User: A patch of aromatic and aliphatic side chains mixed with charged ones asks a binder to cover greasy surface while satisfying polar groups. How does a nanobody manage that on this KTSC domain-containing protein?
Target: MSIPEMVPVASSNVAEIGHDANTEVLFIRFNDGSLYTYKGVPVFEYEGLLSADSVGSYLHRNIKGNYPYERIG
Starting nanobody: QVQLQESGGGLVQAGGSLRLSCAASGRTDSINSMGWFRQAPGKEREFVATVDLSTGKTVYADFVKGRFTLSRDNAKNMVYLQMNSLKPEDTAVYYCGASKHFHPTTDLEDYNYWGQGTQVTVSS

Expert: All structures and binding outcomes here are computed, not measured. Numbering runs sequentially along each chain, with no antibody scheme.

In the starting model, the binder's CDR2 meets target loop residue K64 through D52, S54 and T55. In CDR3, H101 hydrogen-bonds to target D32, F102 lies against target F30, L59, H60 and K64, and H103 reaches target Y36, Y38, K64 and Y69. This design is the first incumbent, the best so far, on which each mutant is built.

User: Does the binder mutation D52E compromise predicted binding relative to the incumbent?

Expert: Yes, it compromises it. D52 forms a salt bridge with target K64, whereas the mutant has no reliable docking geometry. Glutamate keeps the charge but adds a methylene, so the bridge probably depends on reach too.

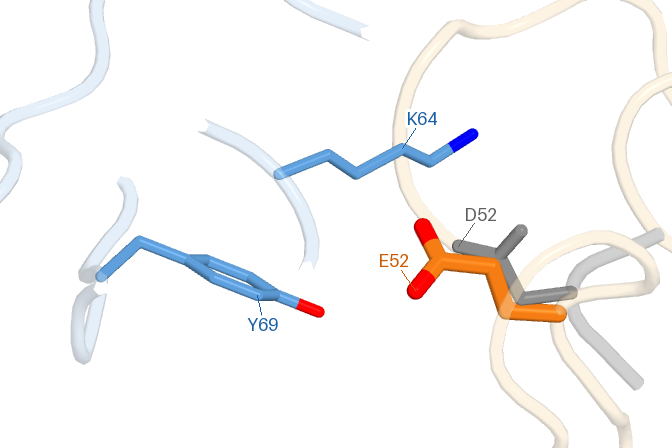
D52E beside target K64 and Y69, with the old side chain gray, the new one orange and target residues blue. Throughout, dashed lines are the polar contacts of just the one model drawn; the description keeps to bonds found in a majority of the models.

User: Compare the S54R, T55I, F102R mutant with the incumbent: which is predicted to bind more tightly?

Expert: The incumbent, by far. Binder S54 hydrogen-bonds to target K64, T55 rests against it, and F102 covers a largely hydrophobic patch. The mutant's placement is uncertain. Two arginines near a lysine could be unfavorable, but the blame can't be apportioned.

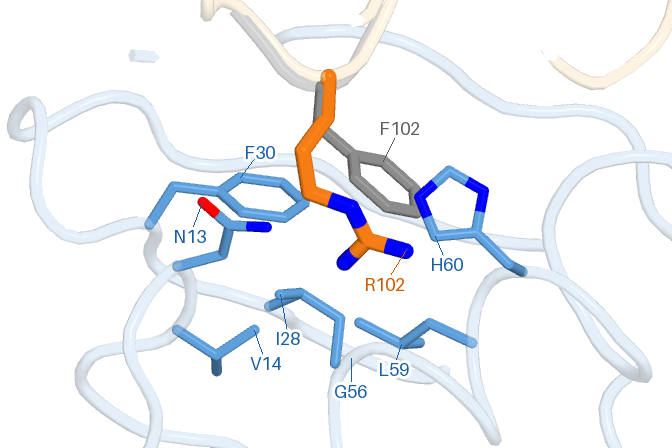
F102R, laid onto the incumbent's pose, with target F30, L59 and H60.

User: Does F102K alone leave binding intact in the model?

Expert: No, it impairs it severely, and no convincing complex emerges. The binder's phenylalanine nestles between target strand residue F30 and helix residues L59 and H60, while its backbone hydrogen-bonds to K64. Lysine could still offer that backbone, so the likely problem is a flexible, charged chain replacing a nonpolar ring.

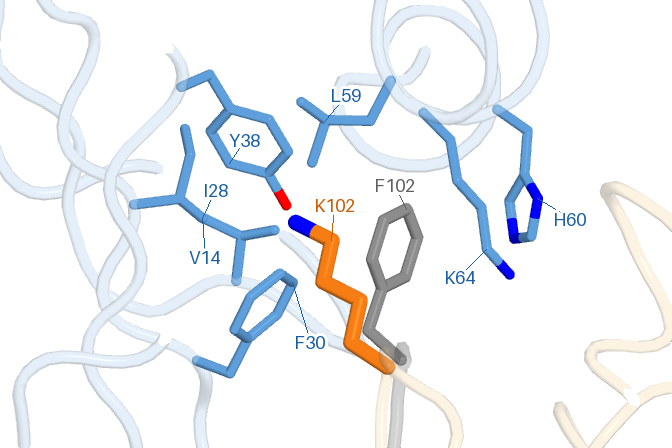
F102K, laid onto the incumbent's pose, with target F30, L59, H60 and K64.

User: Would T55A, K57R and F102W together help or hurt the predicted interaction?

Expert: Hurt, badly. Alanine trims the side chain lying on target K64, arginine replaces a CDR2 lysine that only grazes target Y69, and tryptophan enlarges the ring at 102. Crowding is plausible, but an unresolved pose and simultaneous mutations leave the cause open.

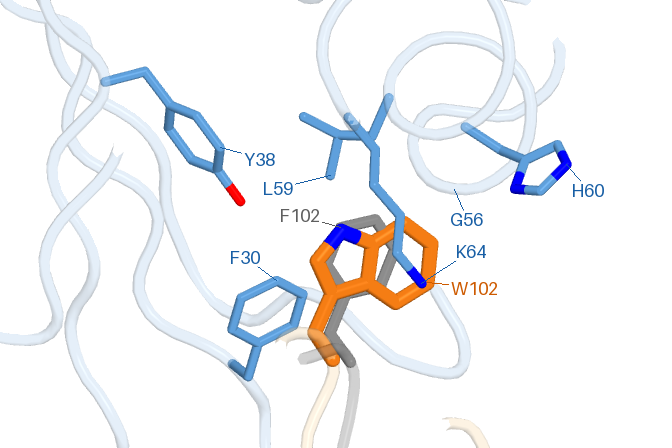
F102W among target F30, Y38, L59, H60 and K64.

User: Does S54L bring about stronger predicted binding than the incumbent's?

Expert: No, binding weakens. Leucine lacks the hydroxyl with which serine hydrogen-bonds to target K64. It presumably gains nothing to offset that loss, though the model can't place it dependably.

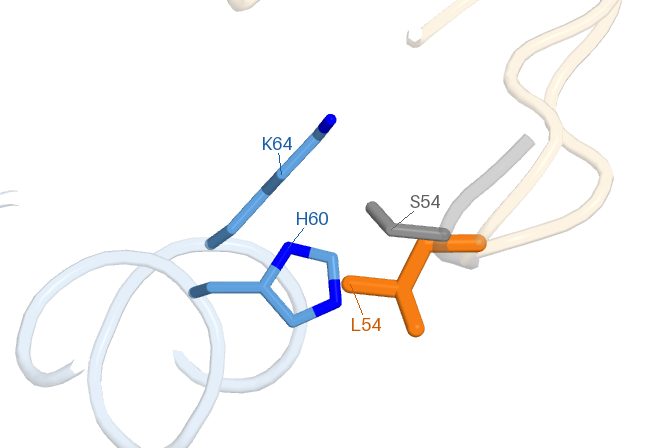
S54L near target H60 and K64.

User: Is the combination of T55G, F102L and H103Q expected to compromise binding?

Expert: Yes, heavily, with no trustworthy arrangement of the chains. Glycine removes the side chain touching target K64, and both CDR3 mutations remove rings. Binder H103 lies against target Y36, Y38, K64 and Y69 and hydrogen-bonds to Y38. Glutamine can hydrogen-bond too but may cover tyrosines less well, although its effect isn't isolated.

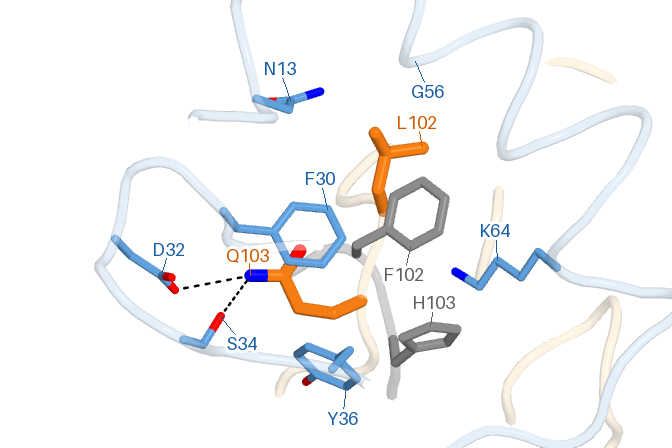
F102L and H103Q with target F30, D32, Y36 and K64.

User: Between D52N and the incumbent, which should bind more tightly?

Expert: The incumbent, by a wide predicted margin. Asparagine is about the size of aspartate but can't form a salt bridge with target K64, and the pose becomes doubtful. Since glutamate costs less, charge seems to matter more here than exact length.

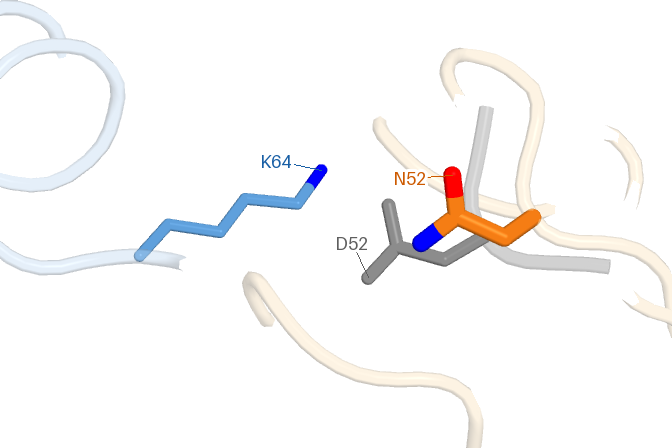
D52N beside target K64.

User: Does predicted binding stay intact with D52S, S54R and F102Y?

Expert: No, it falls sharply, and the mutant finds no clear fit. Both the salt bridge and the serine hydrogen bond to target K64 lose their binder partners, while the ring facing target F30 and L59 gains a hydroxyl. The CDR2 mutations could explain the drop, so this says little about tyrosine itself.

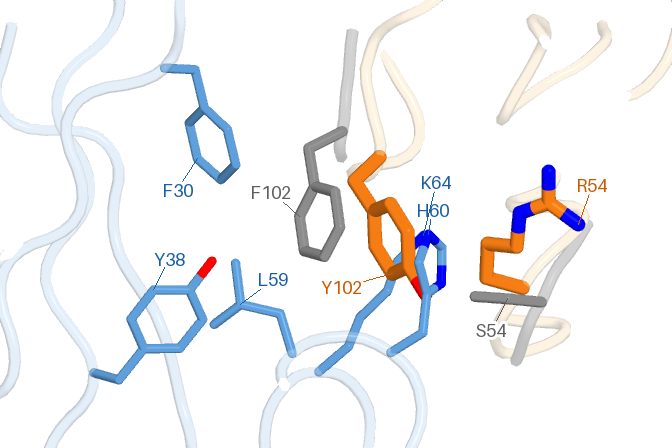
F102Y and S54R, laid onto the incumbent's pose, with target F30, L59, H60 and K64.

User: Would S54I, F102L and P104A help or hurt in the model?

Expert: Hurt, greatly. Isoleucine can't hydrogen-bond to target K64 as serine does, and leucine offers less surface than phenylalanine. Binder P104 merely brushes target Y69, but it may hold CDR3 in shape. The docking is too uncertain to choose among these explanations.

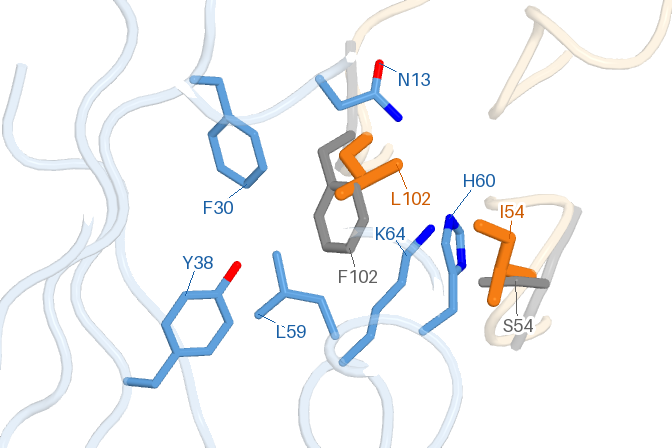
F102L and S54I, laid onto the incumbent's pose, with target F30, L59, H60 and K64.

User: Does S54R by itself strengthen predicted binding?

Expert: No, it weakens it, and the binding mode is unsettled. A positive charge replaces the hydroxyl bonded to target K64. Leucine also loses ground, so an uncompensated hydrogen bond may be the shared cause. The drop is milder than in either triple mutant containing S54R, suggesting that their other mutations add damage.

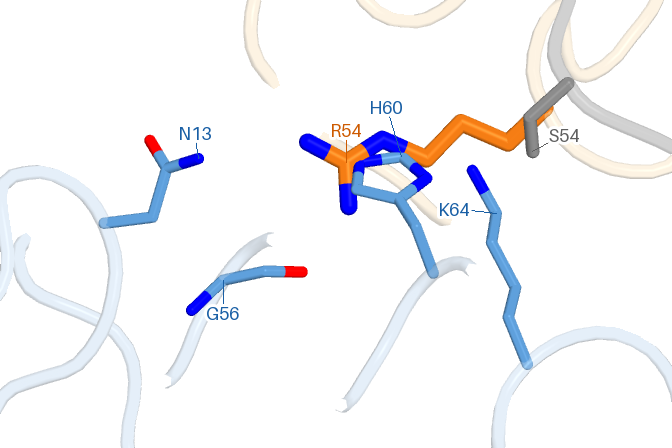
S54R, laid onto the incumbent's pose, near target H60 and K64.

User: Do D52E, T55N and D110T compromise the computed interaction?

Expert: Yes, severely, leaving no credible pose. Beyond lengthening the acid at 52, they put a more polar group where T55 meets target K64 and remove a CDR3 charge at the fringe of target R71. D52E alone does less harm, so one or both additions probably contribute.

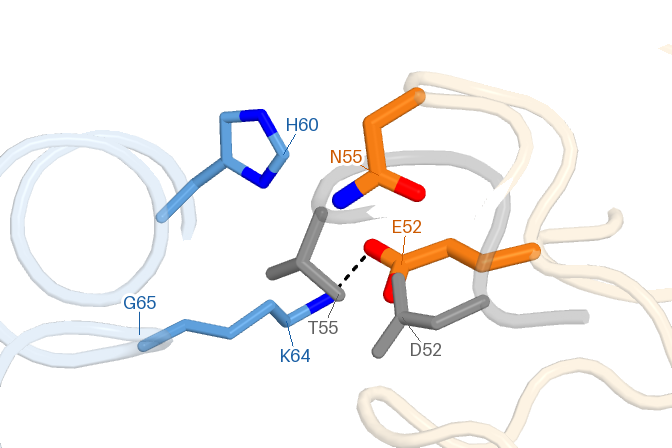
D52E and T55N near target H60, K64 and G65.

User: Compare D52S with the incumbent: which does the model favor?

Expert: The incumbent, strongly. Serine is short and neutral, so it can't reproduce the salt bridge to target K64, and the complex is poorly defined. As with asparagine, polarity alone seems insufficient.

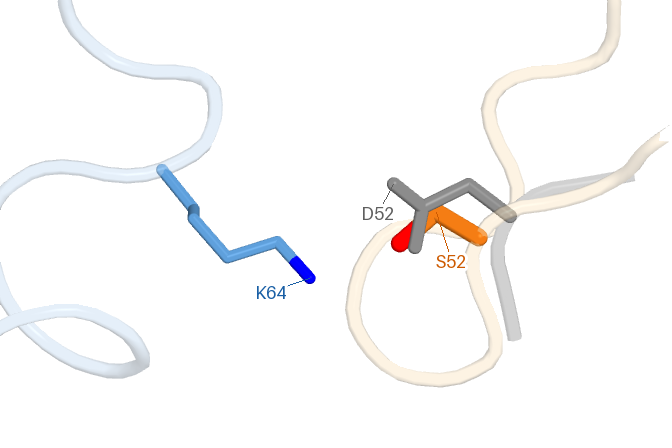
D52S beside target K64.

User: Does N32E, in the binder's CDR1, leave predicted binding intact?

Expert: Yes, and it improves it greatly. Asparagine only skims target H60 and K64, whereas glutamate hydrogen-bonds to H60 and forms a salt bridge with K64. A marginal position now engages both residues, which likely explains the gain. This mutant becomes the incumbent.

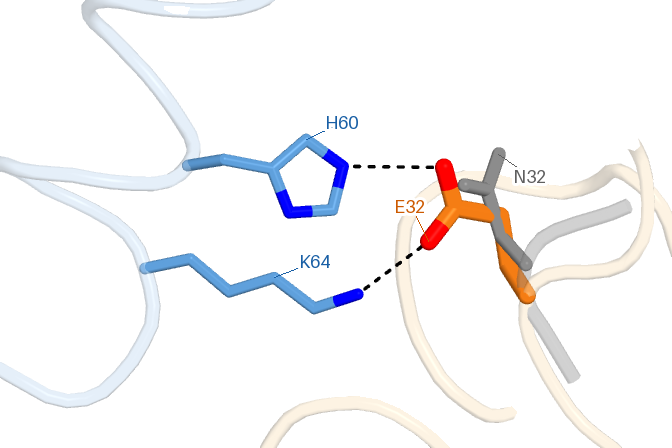
N32E with target H60 and K64.

User: On that background, would E32L, D52A and F102A help or hurt?

Expert: They are predicted to hurt enormously, with no dependable pose. The binder loses both acids paired with target K64, the hydrogen bond to H60, and the ring against F30 and L59. Any of these could matter, and the incumbent stays.

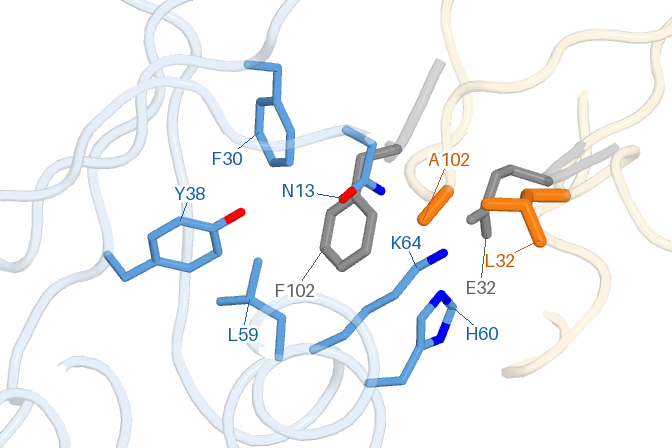
F102A and E32L, laid onto the incumbent's pose, with target F30, L59, H60 and K64.

User: Do E32D, S54Y and K57E bring about stronger binding than the incumbent's?

Expert: Yes, stronger binding is predicted. Binder D32 keeps the hydrogen bond to target H60 and the salt bridge with K64. Y54 gives up serine's bond to K64 but settles against H60, perhaps supplying the compensation that leucine and arginine lack. E57 packs against target Y69 and hydrogen-bonds to it, where lysine hardly makes contact. No single mutation can be credited, and all three carry forward into the new incumbent.

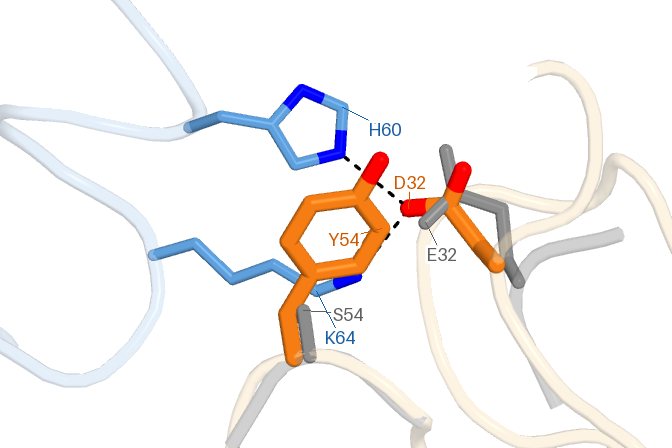
E32D and S54Y with target H60 and K64.

User: Do D52N, E57V and F102P compromise predicted binding relative to that design?

Expert: Yes, drastically, and the model can't settle on a complex. Asparagine removes a salt bridge to target K64, and valine can't hydrogen-bond to Y69. Proline removes the aromatic ring at 102 and constrains a backbone that bonds to K64. D52N is already very costly in the starting design, so the others' shares are unclear.

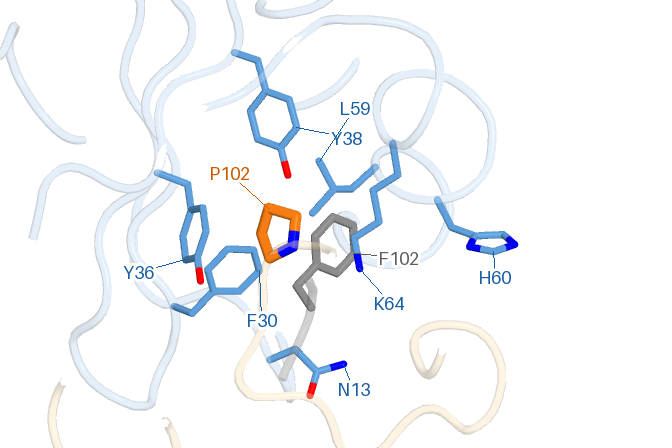
F102P among target F30, Y38, L59, H60 and K64.

User: Which design is best overall?

Expert: The one carrying N32D, S54Y and K57E relative to the start. It is predicted to bind far better than the starting nanobody, though confidence in its interface is only moderate.
Final design: QVQLQESGGGLVQAGGSLRLSCAASGRTDSIDSMGWFRQAPGKEREFVATVDLYTGETVYADFVKGRFTLSRDNAKNMVYLQMNSLKPEDTAVYYCGASKHFHPTTDLEDYNYWGQGTQVTVSS

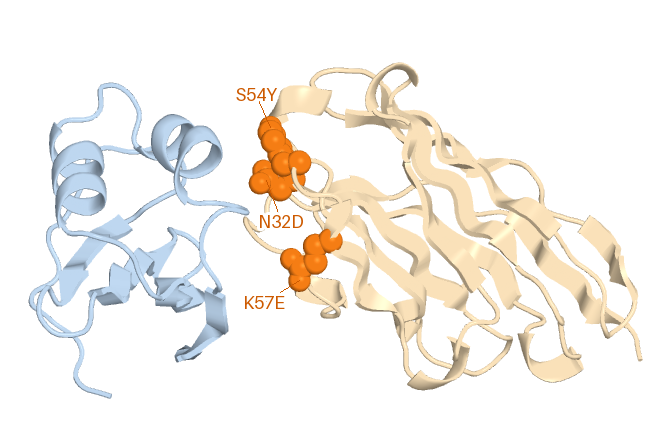
The whole final complex, with the target pale blue, the binder pale orange and side chains that differ from the start as orange spheres.

User: What does this target want from a binder?

Expert: The predictions favor acids around target K64: aspartate at binder position 52, and glutamate or aspartate at 32, which also bonds to target H60. They favor keeping phenylalanine at 102 against target F30, L59 and H60, although only its replacement by lysine is tested alone.

Tyrosine at 54 against target H60 and glutamate at 57 against target Y69 are supported only as part of a combination. In the final model, binder T55 rests on target K64, H101 bonds to target D32 and Y36, H103 lies among the target's tyrosines, and D110 forms a salt bridge with target R71. Their individual worth is untested.

The predictions disfavor neutralizing or lengthening binder D52, putting a positive charge at 102, and placing leucine or arginine at 54.